# Shaping a minibinder against the small subunit of anthranilate 1,2-dioxygenase

Our target was the small subunit of a bacterial anthranilate 1,2-dioxygenase: MMGLPTLEQMQLQHAAAQVNALHAELIDDDRLEEWPDLFEENCRYSVISAENHNRSLNLAAVFCDSRGMLVDRIVSLRRANIFPAHSYRHILGPTRVKSTSGQIVTTQTNYVVLMTRNDGQTSIYNSGKYVDEIDVSGAAPRFLSKTAIFDTHLIDTMMVRPI

We began with this 93-residue minibinder: EAKGLANIFKSSKGKWYLEVQIQKEGKLEFFNAEISSEDLSKEEIIDKLLEKVKEKGDKEAEKILEKAKEKGGLEEPSEKSAEVLIEVAKKLN

This is the structural model for those sequences.
């Protein structure tokens, strides 16, 4: 049974929720060039199916091990990848602080990514949870790692935008 | 015919990776393969891939790699060409 949070615990939860909200906002507003700045230089970003994650398989759908790799992915999206026009809308559940270790906060957040195509139809593109490690030592919280563990088995089109 | 997506990225550890997404029978499949851990440029990695693709005779894959030198990323491969690219990438170690 959990007791009432301290002010510091409330501040950490709020900071974690804010960086996750900003993650979604930057992606949904197509501000992808700003998105890597939410991560530490030596970060990790992974998108993996729940099946592969539960089996400890080393088969991420998307894998980046640095901010530089995130930037490269955005450059590829802008300059090279061909994909049907679409937009995202992230819907996030509450960000729950699971633990802290020094200046690193471990969190879990449920998500749904809705996709709207040129025909105006909105569908559920991807859903799952984020398991994040957030570094709160600096002026602003930044992801040390973000792992999107998705439940969606039938992904409609190529996963080109960040989840 | 299923559409694909392919990218070539360099990790923070200097390793080159091929990422491929292929739509097969209504399911999106994801592949990631380390191409090389050598200290090479993207152009050099693409040239190595191109040598191996030419041995396979897949003209679409050749065209995709040639354009990647100009654009920095791979165009949408067919399922066949995506599989050729994955096979070639794995053999470059």
């Amino acid at each position: 049974m959990m007791g009432l949070p301290t002010l510091e615990q409330m501040q950490l939860q709020h900071a974690a929720a804010q960086v996750n909200a900003l993650h979604a906002e930057l992606i949904d507003d197509d501000r992808l060039e700003e998105w890597p700045d939410l991560f530490e230089e030596n970060c990790r970003y992974s998108v993996i199916s729940a099946e592969n994650h539960n089996r400890s398989l080393n088969l991420a759908a998307v894998f980046c091990d640095s901010r530089g790799m995130l930037v490269d992915r955005i450059v590829s999206l802008r300059r090279a990848n061909i994909f049907p026009a679409h937009s995202y809308r992230h819907i996030l559940g509450p960000t729950r602080v699971k633990s802290t270790s020094g200046q690193i906060v471990t969190t879990q957040t449920n998500y749904v990514v809705l996709m709207t195509r040129n025909d105006g139809q909105t569908s559920i593109y991807n859903s799952g949870k984020y398991v994040d490690e957030i570094d709160v030592s600096g002026a602003a919280p930044r992801f040390l790692s973000k792992t999107a563990i998705f439940d969606t088995h039938l992904i409609d089109t190529m996963m080109v935008r960040p989840i | 015919e299923a559409k694909g997506l392919a990218n070539i990225f360099k990790s923070s550890k200097g390793k080159w990776y091929l990422e491929v997404q292929i739509q097969k029978e209504g399911k999106l499949e994801f592949f990631n393969a380390e191409i090389s851990s050598e200290d090479l440029s993207k152009e050099e990695i693409i040239d190595k891939l191109l040598e191996k693709v030419k041995e396979k005779g897949d003209k679409e894959a050749e065209k995709i790699l040639e354009k990647a030198k100009e654009k920095g990323g791979l165009e949408e491969p067919s399922e066949k060409s995506a599989e050729v690219l994955i096979e070639v990438a794995k053999k470059l170690n």

Let us first look at the site. The binder laid three strands across a helix, a strand and several loops of the target. Binder Phe9 rested on the helix at Met69, Asp72 and Arg73, and binder Glu19 formed a salt bridge with that arginine. Binder Leu5, Leu28 and Phe30 covered a hydrophobic patch that included target Ile155, Met158 and Met159.

All structures and binding changes here were computed, with nothing measured at the bench. Each candidate was built from the best design so far, which I will call the incumbent.

## The first strand and the hydrophobic patch

Consider the binder substitutions Ala2Val and Ser11Gly. Relative to the starting design, predicted affinity rose sharply, and both were carried forward. Position 2, in a loop, had no stable target contact before or after. On the first strand, Ser11 had grazed target Asp65 and Met69, and glycine also brushed Ser66.

Elsewhere, the backbone of binder Lys10 gained a hydrogen bond to target Asp72, and binder Tyr17 settled against target Asp65 and hydrogen-bonded to it, while binder Leu5 left target Val160. Removing the serine side chain may have let the sheet sit closer, but neither substitution was tested alone.

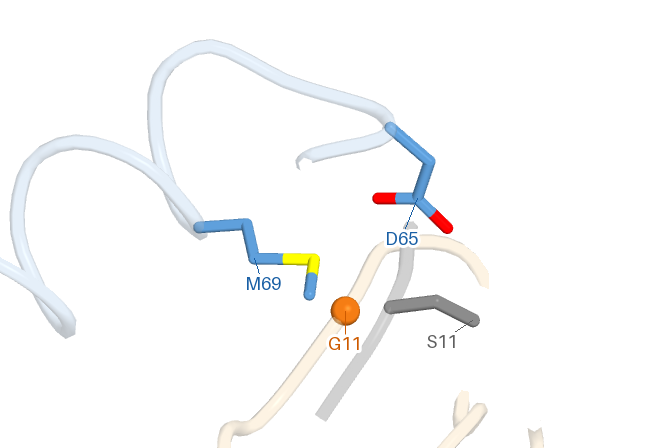
Ser11Gly beside target Asp65 and Met69, with the old side chain gray, the new one orange and target residues blue. These views use one predicted model apiece and draw its polar contacts as dashes; the text goes by what most predictions agree on, which may be fewer bonds.

Once Leu5Arg, Lys15Glu and Glu76Arg were introduced, the design became a far weaker binder in the prediction. Binder Leu5 had leaned on target Asn81 and Met158, while Lys15 on the second strand and Glu76 in a loop had skimmed target Asp65 and Ile82, respectively. This candidate could not be placed reliably, so I can only suggest that a charge at position 5 suited the greasy patch poorly.

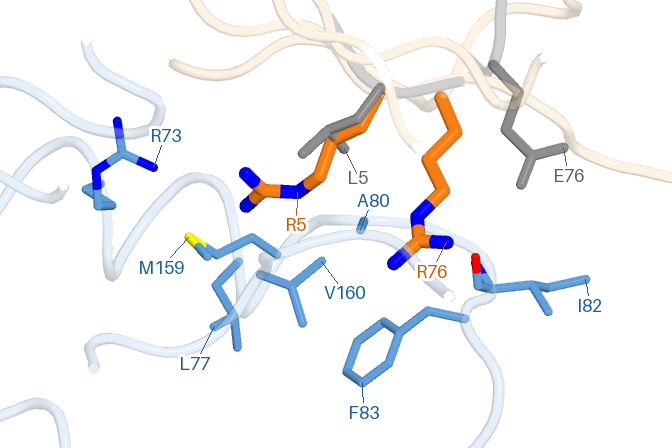
Leu5Arg and Glu76Arg, with target residues including Ile82, Phe83 and Val160.

Carrying Ala6Leu, Phe30Ala and Gly72Arg, the binder was predicted to bind worse than the incumbent. On its third strand, Phe30 had spanned target Ala61, Ile155 and Met159, whereas alanine reached only Ala61. Binder position 6 lost a faint touch on target Asn81, and loop position 72 still had no lasting contact. Lost hydrophobic cover seemed the likeliest cause, especially as binder Leu28 also left target Met158. New hydrogen bonds from binder Gln21 and Gln23 to the target backbone apparently did not compensate.

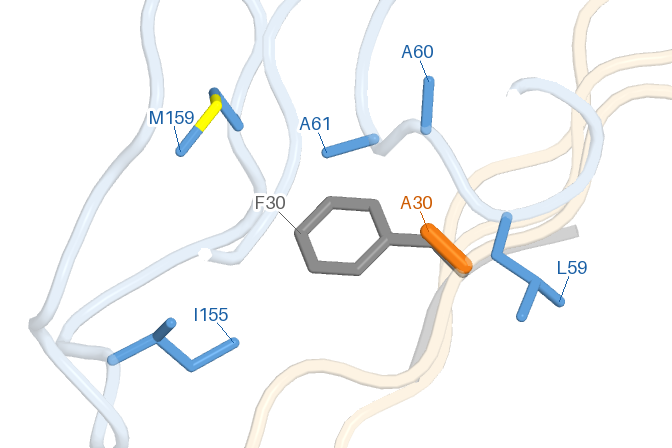
Phe30Ala, with target residues including Ala61, Ile155 and Met159.

## Facing the target helix

For Ile8Ser alone, computed binding was much lower. The contacts did not explain this: the isoleucine had only grazed target Asp72, and serine grazed Asp72 and Ser76. Isoleucine favors strands and packs well in cores, so it may have been supporting the binder's own fold.

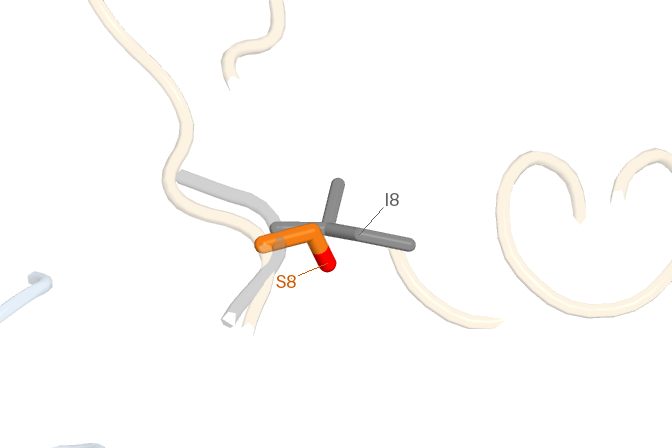
Ile8Ser, with no target residue near enough to be drawn.

The complex with the Phe9Lys candidate was modelled as far less tight than the incumbent's. The binder's ring had lain across target Met69, Asp72, Arg73 and Ser76. Lysine kept Met69 and Arg73 and hydrogen-bonded to the backbone of target Phe63, but it brought a positive charge close to Arg73. Repulsion and the loss of a broad, flat surface probably outweighed the new bond.

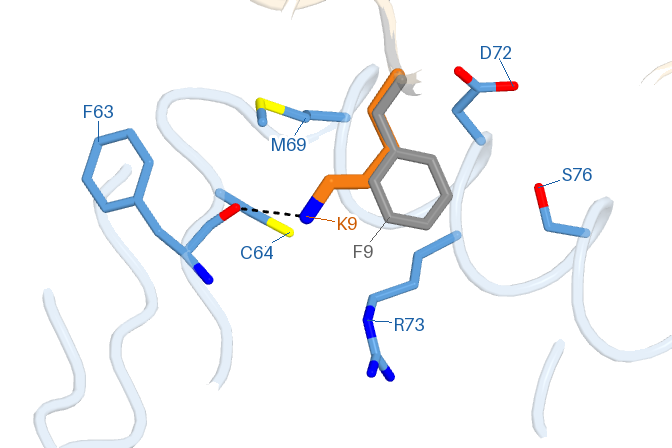
Phe9Lys, with target residues including Phe63, Met69 and Arg73.

Looking at Phe9Lys with Leu74Phe, the predicted verdict was unfavorable. Binder Lys9 again sat by target Arg73. In a binder loop, Leu74 had brushed target Ala80, and phenylalanine brushed Asn81 as well. The setback was smaller than with Phe9Lys alone, hinting that the new ring helped, though such light contacts hardly showed how.

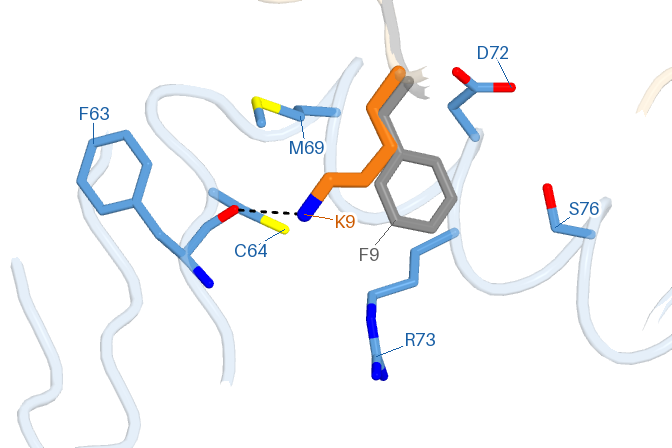
Phe9Lys in this candidate, with target residues including Met69, Asp72 and Arg73.

Now consider Leu5Phe with Phe9Lys. Relative to the incumbent, expected affinity was lowered. Binder position 5 kept target Met158 and exchanged Asn81 for the hydrophobic Phe83 and Val160, which may have softened the penalty. However, binder Lys9 remained near the charge of target Arg73, binder Asn7 and Lys10 lost their hydrogen bonds to the target, and binder Phe30 left target Met159.

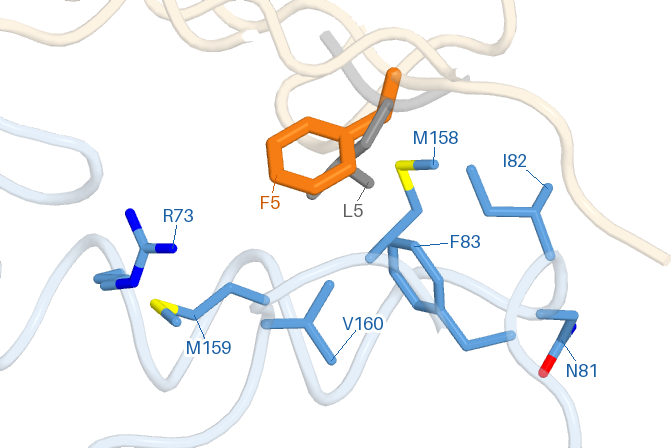
Leu5Phe, with target residues including Phe83, Met158 and Val160.

Once Phe9Lys and Gln23Leu went in together, the design became a weaker predicted binder. On its second strand, Gln23 had hydrogen-bonded to the backbone of target Asp156, and leucine rested against that residue instead. Binder Leu28 gained a backbone bond with target Ile155, but the like charges still faced each other. No companion substitution had fully made up for lysine at position 9.

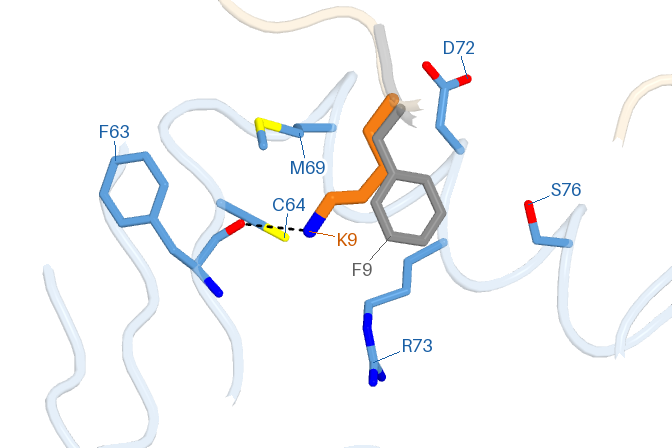
Phe9Lys in this candidate, with target residues including Phe63, Arg73 and Ser76.

Carrying Ile8Tyr, Glu19Tyr and Glu76Val, the binder was expected to bind far worse than the incumbent. No trustworthy arrangement of the complex emerged. Replacing Glu19 on the binder's second strand removed the salt-bridge partner of target Arg73, a plausible cost. Binder Ile8 and Glu76 had touched the target only lightly, but position 8 had already proved sensitive, so the blame could not be assigned.

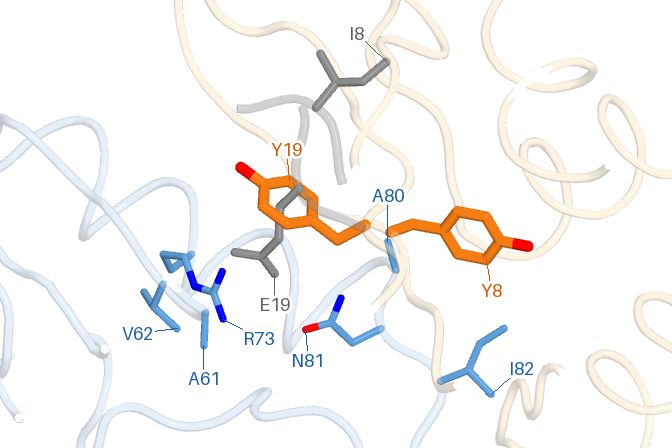
Glu19Tyr and Ile8Tyr, with target residues including Val62, Arg73 and Asn81.

## The end of the helix and the adjoining loop

For Leu5Phe, Leu74Phe and Glu75Phe together, predicted binding was higher, and this candidate became the incumbent. Binder Phe5 again reached target Phe83, Met158 and Val160. Where Leu74 had merely skimmed target Ala80, binder Phe74 nestled against Ser76, Leu77, Ala80 and Phe83. Binder Val2 also gained target Phe83, while position 75 made no stable contact in either form.

The rings at 5 and 74 plausibly buried enough nonpolar surface to offset losses such as the bond from binder Asn7 to target Asn81, although the credit belonged to the group.

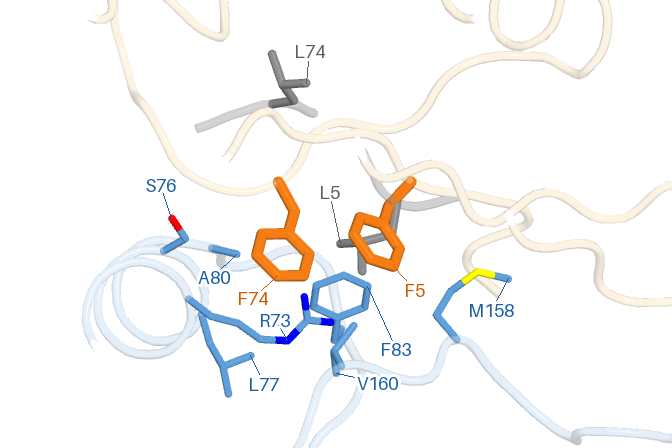
Leu5Phe and Leu74Phe, with target residues including Leu77, Phe83 and Met158.

With Val2Ile and Lys27Arg, the complex was predicted to hold about as tightly as the incumbent's, and neither was kept. Binder Val2 already lay against target Ile82 and Phe83, and isoleucine added Met158. On the third strand, either residue at 27 just grazed target His153. Both substitutions preserved the side chain's character, which may be why little changed.

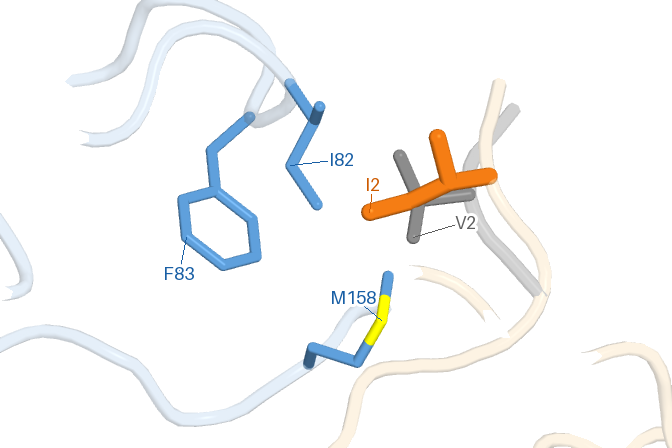
Val2Ile beside target Ile82, Phe83 and Met158.

## Around the target loop from Leu154 to Val160

Looking at Leu28Ile, the computed verdict was favorable, and it was carried forward. On the binder's third strand, leucine had contacted target Ile155 and Met158. Isoleucine lay along the whole stretch from Ile155 to Met158 and formed a backbone-to-backbone hydrogen bond with Ile155.

Nearby, binder Gln23 bonded to the backbone of target Asp156 and binder Lys27 met target Leu154, although binder Val2 and Phe5 left target Phe83 and Val160, respectively. Here a single substitution earned the credit. Isoleucine branches close to the backbone, which may have steadied the extended shape needed for pairing.

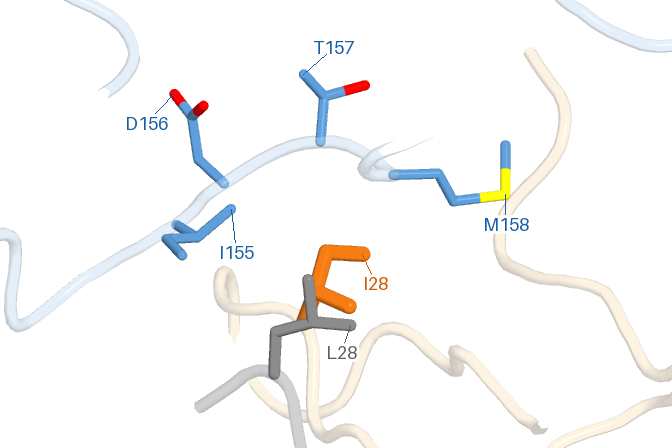
Leu28Ile beside target Ile155, Asp156, Thr157 and Met158.

Consider next Glu1Pro and Gly26Thr, both in binder loops. Predicted affinity fell steeply. Position 1 lost light contacts with target Pro84 and Thr157, and position 26 still brushed target Leu154 but no longer Asp156. Binder Val2 and Phe5 also came away from target Ile82 and Phe83, respectively. Either substitution could have restricted the backbone, since proline is rigid and glycine allows turns that threonine resists.

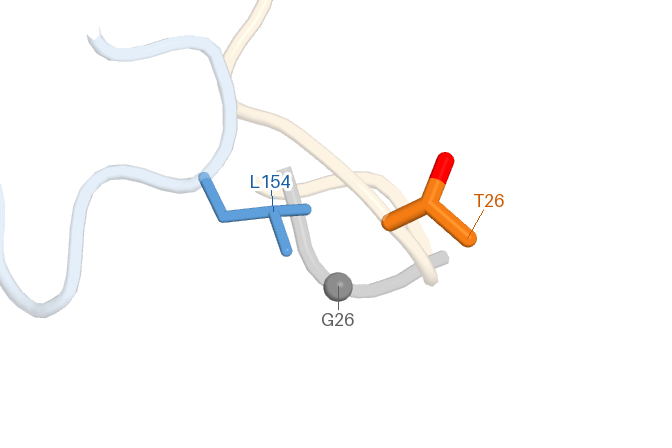
Gly26Thr near target Leu154, with the old binder laid onto the new pose.

Once Lys27Glu, Phe74Leu and Glu76Val were introduced, the modelled binder became weaker. Binder position 27 kept its contact with target Leu154 despite the charge reversal. Leucine at 74, however, lost the ring's hold on target Ser76, Leu77, Ala80 and Phe83, and valine at 76 lost target Ile82. That fitted a role for this binder loop, without isolating any one substitution.

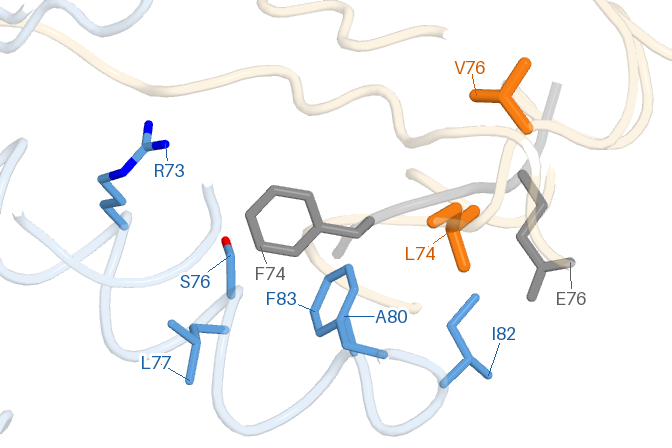
Phe74Leu and Glu76Val, with target residues including Leu77, Ile82 and Phe83.

Carrying only Gln21Thr, the binder was predicted to bind far worse than the incumbent. From the second strand, Gln21 had rested on target Met159 and hydrogen-bonded to its backbone. The candidate gave no dependable pose to inspect, but threonine, though also polar, was probably too short to make that bond.

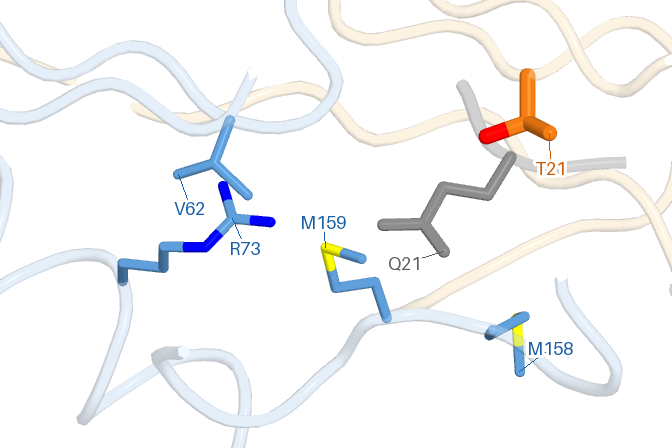
Gln21Thr, with target Val62, Arg73, Met158 and Met159.

## The interface as a whole

The best design overall was this one: EVKGFANIFKGSKGKWYLEVQIQKEGKIEFFNAEISSEDLSKEEIIDKLLEKVKEKGDKEAEKILEKAKEKGGFFEPSEKSAEVLIEVAKKLN

It carried Ala2Val, Leu5Phe, Ser11Gly, Leu28Ile, Leu74Phe and Glu75Phe, and its predicted binding was far better than at the start, with a confidently modelled interface.

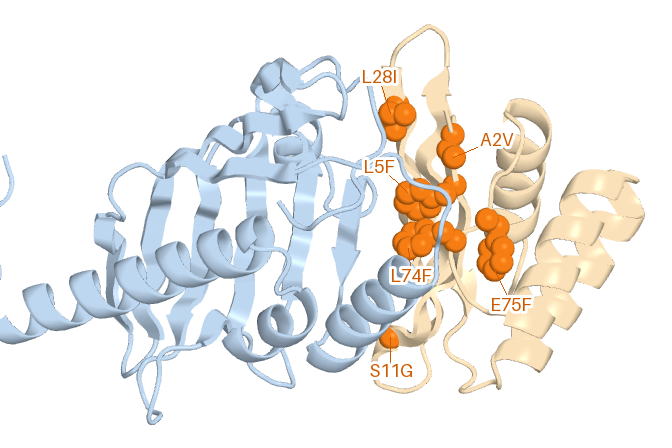
The final complex, with the target pale blue, the binder pale orange and side chains that differ from the start as orange spheres.

So what did this target want? The predictions favored broad hydrophobic cover: aromatic rings at binder positions 5 and 74 around target Phe83, at 9 against the helix, and at 30 over target Ala61, Ile155 and Met159. They favored isoleucine at 28, paired along the target loop, and accepted valine or isoleucine at 2.

Around these, they favored polar side chains with the right reach: binder Glu19 for target Arg73, binder Gln21 and Gln23 for the target loop's backbone, and binder Ser12 and Tyr17 for target Asp65. Glycines at binder positions 11 and 26 also seemed worth keeping, though that evidence came from combined substitutions.

Above all, the predictions argued against a positive charge at binder position 9 beside target Arg73, against shortening binder Gln21, and against replacing binder Ile8 simply because it scarcely met the target.